# Mutating a minibinder against lumazine synthase

The target is 6,7-dimethyl-8-ribityllumazine synthase from Propionibacterium australiense: MAETGDAPANAIEPTTLTAQAGRRGDGSPVSVAIVAASWYAEIMDGLIAGATRACADAAITPDVIRVPGSFELPLGAQAALRDHDAVIALGVVVRGGTPHFDYVCDAATAGLTRVSLDSGKPVGFGLLTCENADQAWDRAGLPGSAKDHGYEATAAALRMVAVTEGRG

The starting binder has 88 residues: MKEERLEYLKALLKELKENPNAKFTKKDIREFYRQFREIVLKLMEKGEPYVPKDGGVFFVKREERDKKMDYKDAIIYLLEQLIKLLEQ

A model of the two together, with the target as the first chain:
């Protein structure tokens, strides 16, 4: 199902995370891994920078783990969750005019969902699935982009740490 | 190479400032990023997020985060910062 009409009233100013967002209920720091695919390196720069900035706002120094492509994000996330409280999975998939785009998007999405549910730990969904590189650029938090999806996926994952602890 | 890149930026800045009909497309921004990738990354790392009044994502010095800029103004700002860094 494609994106429905967003609620634009809340989209004017992104909420900046604070150091509290990077704390577990007992006050210990949340540990985060950024698992980043390698295709579309320039767009990935934006996604990684946004996720890193969100971590910094939350007083977290993340580990950055590179994987070959978006298809490898689920296994990379699974491995990283052994030693981290949350993973931010970042990748870019751009349609090349064939159905292979759908296979990669479906596999990565289903795999990341499964990894998160099986571990009980948040996986920030920073996979851009786009019809062309311009759309991906527009979401990647580069100068001139419309959105900063790497930051947003990280903020959501950190919120889910609190939710899964029952802190709501 | 540095001098050629600097001349390119100065010409683009002059065109944007002096021609109200000058267009600067998303494709132009991507090509611009490719030419100046490492400097742009440095500005992103050191700057604070800024959203122009007509939308978009940019990065500005902390002391300039309250400027009132539209998207075109933010592009001009970015070019000015790159020129300053290249002239150092």
């Amino acid at each position: 199902m494609a994106e429905t009409g967003d609620a634009p009233a809340n989209a004017i100013e992104p909420t900046t995370l604070t150091a509290q967002a990077g704390r577990r209920g007992d006050g210990s720091p949340v540990s985060v891994a950024i698992v980043a695919a390698s295709w579309y390196a320039e767009i990935m720069d934006g996604l990684i920078a946004g996720a890193t900035r969100a971590c910094a706002d939350a007083a977290i120094t993340p580990d950055v783990i590179r994987v070959p492509g978006s298809f490898e994000l689920p296994l990379g996330a699974q491995a990283a969750l052994r030693d981290h409280d949350a993973v931010i999975a970042l990748g870019v998939v751009v349609r090349g005019g064939t159905p292979h785009f759908d296979y990669v998007c479906d596999a990565a999405t289903a795999g990341l969902t499964r990894v998160s549910l099986d571990s009980g730990k948040p996986v920030g969904f920073g996979l851009l699935t786009c019809e062309n590189a311009d759309q991906a650029w527009d979401r990647a938090g580069l100068p001139g982009s419309a959105k900063d999806h790497g930051y947003e996926a990280t903020a959501a994952a950190l919120r889910m740490v609190a939710v899964t602890e029952g802190r709501g | 190479m540095k001098e050629e890149r600097l001349e390119y930026l100065k010409a683009l800045l002059k065109e944007l400032k002096e021609n109200p009909n000058a267009k600067f497309t998303k494709k132009d921004i991507r090509e611009f990023y490719r030419q100046f990738r490492e400097i742009v990354l440095k500005l992103m790392e050191k700057g604070e997020p800024y959203v122009p009044k007509d939308g978009g994502v940019f990065f500005v010095k902390r002391e300039e985060r309250d400027k009132k800029m539209d998207y075109k103004d933010a592009i001009i700002y970015l070019l000015e910062q790159l020129i300053k860094l290249l002239e150092q």

The site on the target includes helical residues A41, E42, D45, A49, R53, D134, W137 and D138, and loop residues I12 and G141 through D148. The binder's second helix faces the acidic residues with K26, R30, Y33, R34 and R37, while its V57, F58 and F59 lie along the G141 loop.

Every structure and every judgment about binding here comes from computation, not measurement. Each step mutates the parent, meaning the best binder so far, and is compared with it.

## Step 1: K27->E and V57->I

After K27->E and V57->I, the predicted affinity for the target is higher. Binder position 57 lies in a loop whose backbone hydrogen-bonds to the backbone of target G144 and S145. Isoleucine keeps those bonds and the packing on K147, and trades contact with G141 and S145 for A146 and D148. Nearby, binder F59 and Y71 lose some packing, while Y33 gains some on target D45.

The extra carbon may fit the target loop better. Position 27 makes no lasting contact, but its charge reversal could also contribute. Both mutations are carried forward.

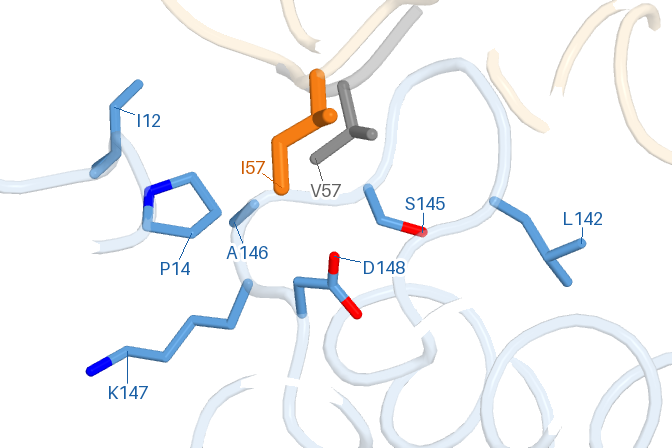
V57->I near target S145, A146, K147 and D148, with the old side chain gray, the new one orange and target residues blue. Only one of the repeated predictions is pictured each time, with dashes for its possible hydrogen bonds; the text follows the consensus of the predictions, so the two can differ.

## Step 2: R37->K and R65->F

Due to R37->K and R65->F, the modelled interaction is undermined. Lysine at binder position 37, in the second helix, preserves the salt bridge to target D45, but neighboring Y33 stops packing on that aspartate, while R30 gains packing on target D134. Loop position 65 stays off the interface.

Arginine's broad guanidinium group may organize this patch better than lysine's amine, although R65->F could be responsible instead. The parent stays.

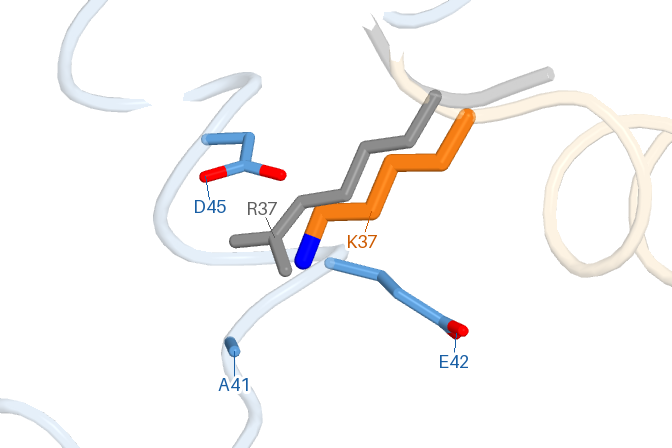
R37->K beside target A41, E42 and D45.

## Step 3: R37->W and M44->L

With R37->W and M44->L, the binder is likely far poorer than the parent, and no reliable complex is predicted. Tryptophan cannot supply the charge that R37 offers target D45. Further along the helix, branched leucine may not reach target L142 and P143 as flexible methionine does. Either could account for the loss, and neither is kept.

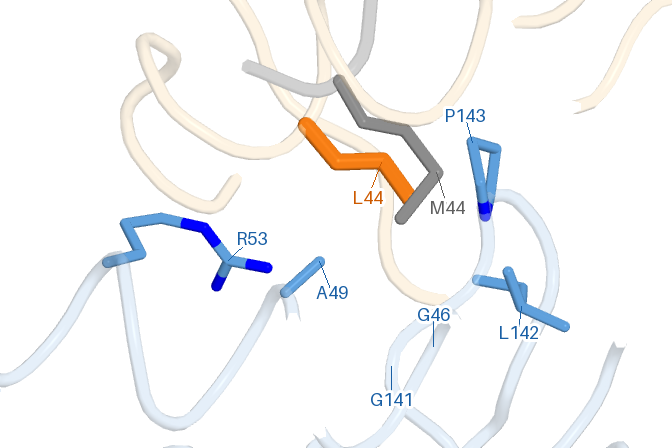
M44->L near target L142 and P143.

## Step 4: K23->E and F59->Y

Following K23->E and F59->Y, predicted affinity increases relative to the parent. Binder position 59, on the second strand, keeps its ring against target R53, and the added hydroxyl hydrogen-bonds to the backbone of target G141. Binder R30 and R37 also gain packing on target D134 and A41, respectively.

Adding a polar contact while preserving the ring is a plausible source of the gain, though its effect cannot be separated from that of E23, in a loop off the interface. This variant becomes the parent.

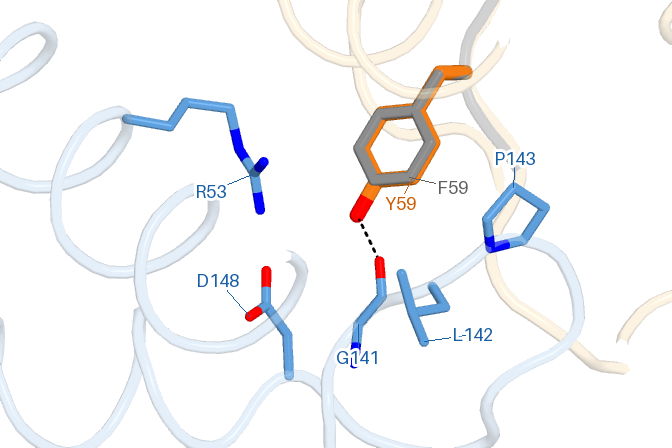
F59->Y near target R53, G141, L142 and P143.

## Step 5: K26->H and G56->N

For the K26->H and G56->N variant, the computed result is a large loss of binding relative to the parent. Binder K26 forms a salt bridge with target D138, whereas the shorter, mostly neutral histidine only rests against G144. In the binder's loop, G56 merely grazes target G144 and S145; asparagine hydrogen-bonds to the G144 backbone and packs from G144 to A146. Binder R37 loses its packing on target A41 and E42.

New contacts need not mean a better interface. The missing salt bridge may outweigh them, or the loop may need glycine's flexibility. Both mutations are dropped.

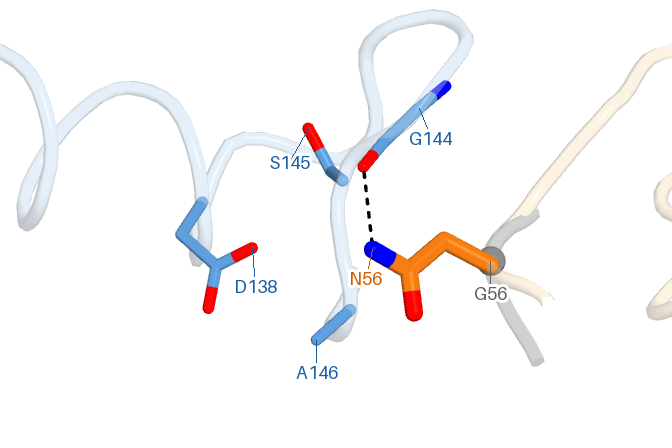
G56->N beside target G144, S145 and A146.

## Step 6: K26->N, I57->Y and F58->L

Scoring K26->N, I57->Y and F58->L suggests much poorer binding, with no dependable placement on the target. Asparagine removes the charge facing target D138. A bulky tyrosine at binder position 57 may disturb the backbone pairing with target G144 and S145, and leucine removes the flat ring lying on G144. The causes cannot be separated, and the parent is retained.

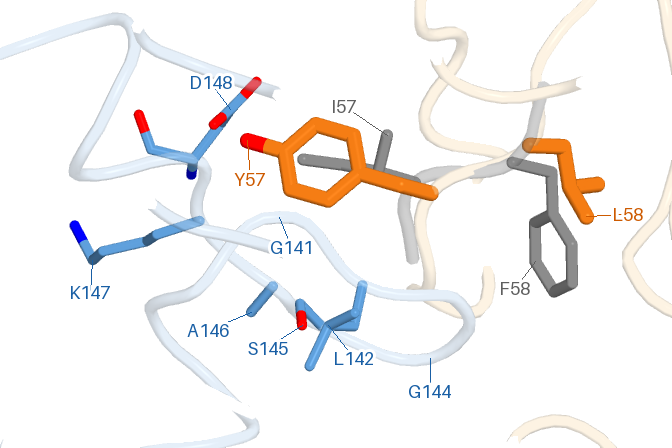
I57->Y and F58->L along target G144 through D148.

## Step 7: R34->V, L41->E and F58->M

After R34->V, L41->E and F58->M, the predicted affinity is far lower, and the model cannot settle on a complex. Valine gives up the salt bridge and packing that binder R34 provides to target E42. Binder L41 lies against target D45, so glutamate there would probably meet a like charge. Methionine at 58 lacks the ring that covers target G144. None is carried forward.

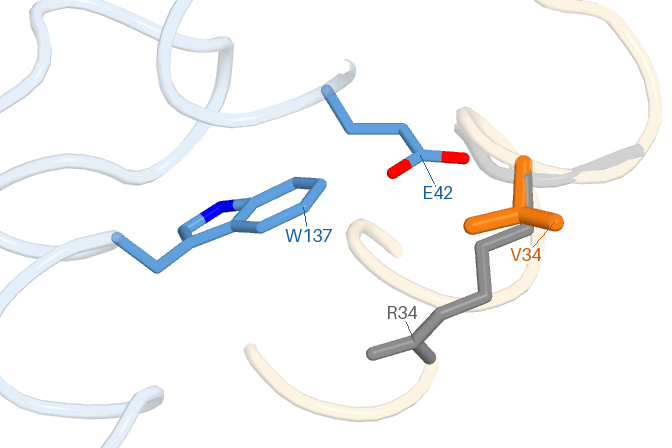
R34->V near target E42 and W137.

## Step 8: K26->N, I29->D and M44->P

Due to K26->N, I29->D and M44->P, the predicted interaction is severely undermined, leaving the binder's position uncertain. The partner for target D138 is again gone. In this parent, binder I29 and M44 both touch target P143; aspartate would put a charge against that nonpolar ring, and proline tends to break a helix. All are discarded.

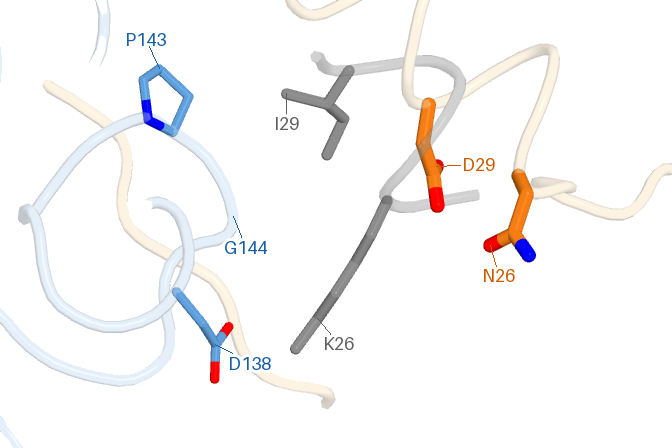
K26->N and I29->D, laid onto the parent's pose, near target D138, P143 and G144.

## Step 9: R37->Y and F58->D

R37->Y and F58->D likely make a much poorer binder than the parent, and yield no trustworthy bound structure. Binder R37 packs on target A41 and E42 and pairs with D45. Tyrosine might offer packing, but it cannot replace the charge. Aspartate at 58 swaps the aromatic face on target G144 for a carboxylate that is costly to bury. The parent stands.

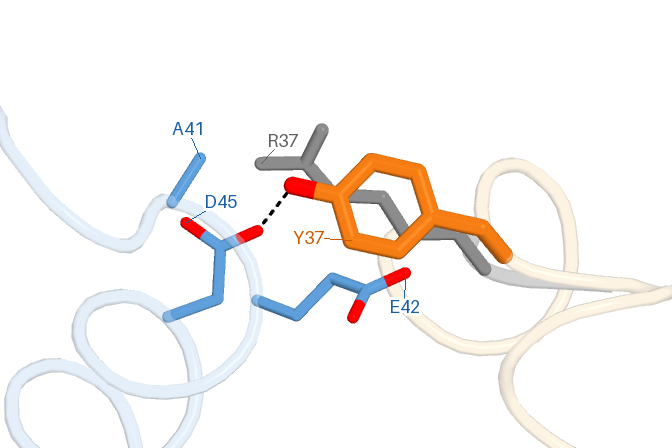
R37->Y beside target A41, E42 and D45.

## Step 10: I39->E, I75->V and L79->V

Following I39->E, I75->V and L79->V, modelled affinity increases over the parent's. Position 39 is in the binder's second helix and the others are in its third, and none holds a contact with the target before or after. Elsewhere, binder I57 picks up target I12, while R37 leaves target A41.

These contacts do not clearly explain the gain, though a small adjustment of the binder's own packing is possible. All three mutations pass into the new parent.

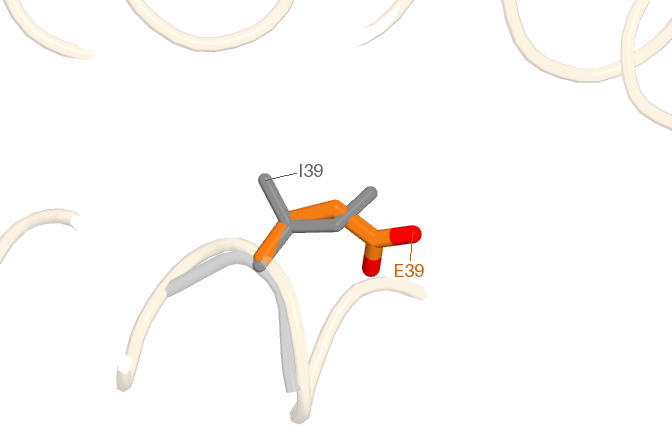
I39->E, with no target residue near enough to draw.

## Step 11: K26->Y, L41->E and L78->F

For the K26->Y, L41->E and L78->F variant, predicted binding falls far below the parent's, and no convincing complex emerges. Tyrosine cannot form a salt bridge with target D138, and glutamate at 41 would again approach target D45. Binder L78, in the third helix, only brushes target P143, and a larger ring might crowd that spot. The first two changes echo earlier losses, but none is tested alone. The parent is unchanged.

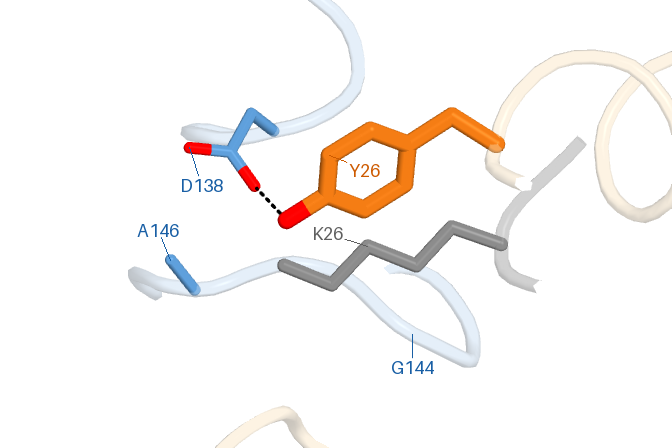
K26->Y near target D138, G144 and A146.

## Step 12: G47->Q and E64->D

Scoring G47->Q and E64->D suggests essentially unchanged binding. Both positions are in binder loops and remain off the interface. Binder M44 loses contact with target P143, and I57 with target I12, at no evident cost. That makes the I12 contact a doubtful explanation for step 10. The parent stays.

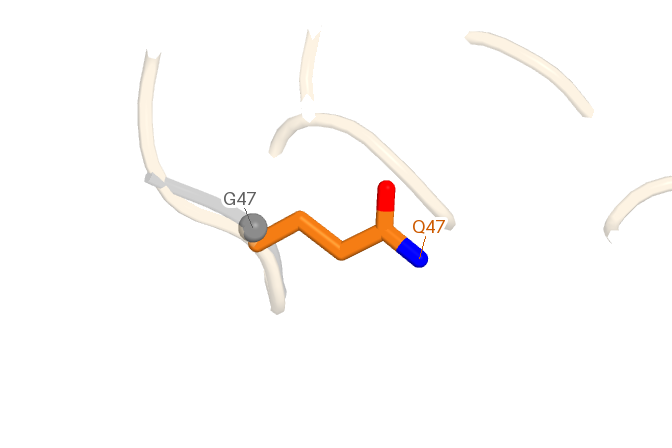
G47->Q, with no target residue close enough to show.

## Step 13: E48->P and K53->P

After E48->P and K53->P, the computed affinity is much lower. Neither binder position, in the first strand and a loop respectively, has a lasting target contact. Yet binder P49 comes away from target R53, and I57 from target I12.

Proline restricts the backbone and removes an amide hydrogen, so these mutations may distort the segment that positions P49 and residues 57 to 59. Neither is kept.

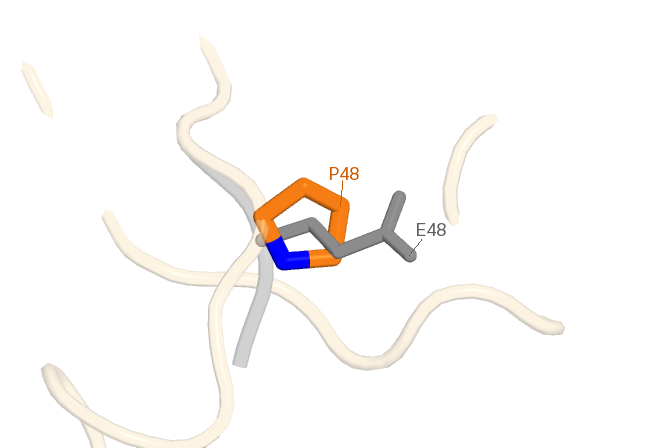
E48->P, with no target residue within drawing range.

## Step 14: V40->I, V79->I and Q81->E

With V40->I, V79->I and Q81->E, the predicted interaction is largely undisturbed. Isoleucine at position 40 in the binder's second helix rests on target P143 just as valine does, so there seems to be room for an extra carbon. Positions 79 and 81 stay off the interface, and binder I57 again lets go of target I12. The parent is retained.

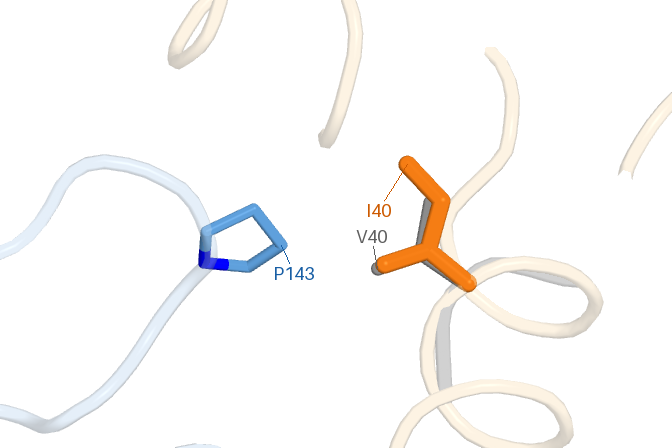
V40->I against target P143.

## Step 15: V40->I and E45->L

V40->I and E45->L give a binder that is likely on par with the parent. I40 again sits on target P143. Binder E45 has no stable contact, while leucine there reaches target A49, and the I57 contact with target I12 lapses. The added nonpolar packing brings no net predicted benefit, so these mutations are left behind.

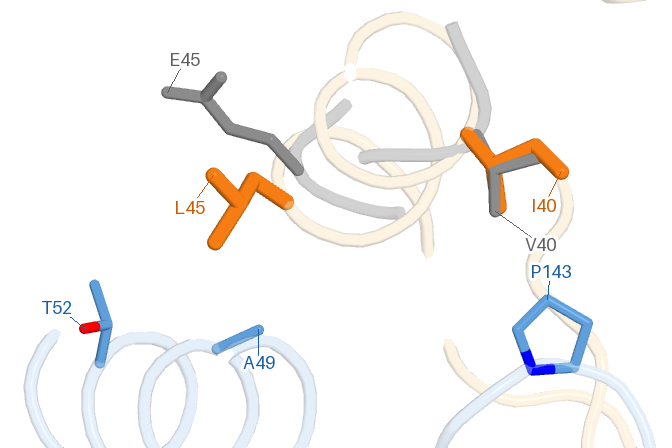
V40->I and E45->L near target A49, T52 and P143.

## The resulting design

The best design is the one from step 10: MKEERLEYLKALLKELKENPNAEFTKEDIREFYRQFREEVLKLMEKGEPYVPKDGGIFYVKREERDKKMDYKDAVIYLVEQLIKLLEQ

It carries K23->E, K27->E, I39->E, V57->I, F59->Y, I75->V and L79->V. Its modelled interface is confident, and it is predicted to bind far better than the starting binder.

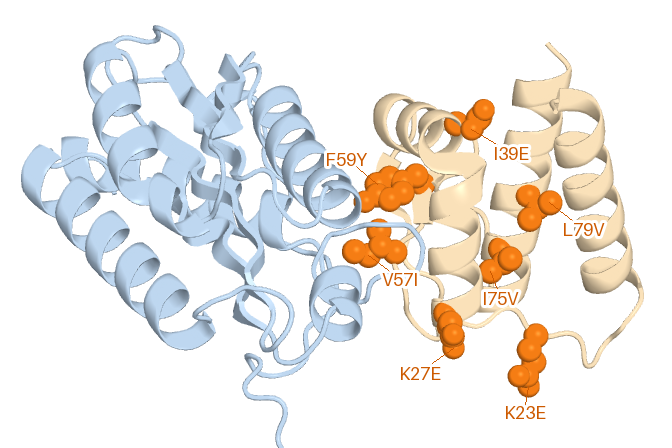
The final complex, with the target pale blue, the binder pale orange and the side chains that differ from the start as orange spheres.

## What this target wants from a binder

The predictions favor a basic helical face that matches the target's acids: binder K26 with target D138, R30 with D134, R34 with E42 and R37 with D45. Binder Y33 packs among target E42, W137 and L142 and hydrogen-bonds to D45. Every variant that replaces K26, R34 or R37 fares worse, though always alongside other mutations; R30 and Y33 are never varied.

Around target L142 and P143, the favored designs present nonpolar side chains: I29, M44, and valine or isoleucine at 40. Along the target loop, they use isoleucine at 57 with its backbone paired to G144 and S145, phenylalanine at 58 over G144, and tyrosine at 59 to contact both R53 and G141.

The predictions argue against removing those positive charges or the ring at 58, placing acids at binder positions 29, 41 or 58, and introducing prolines into the binding helix or the segment from 48 to 53.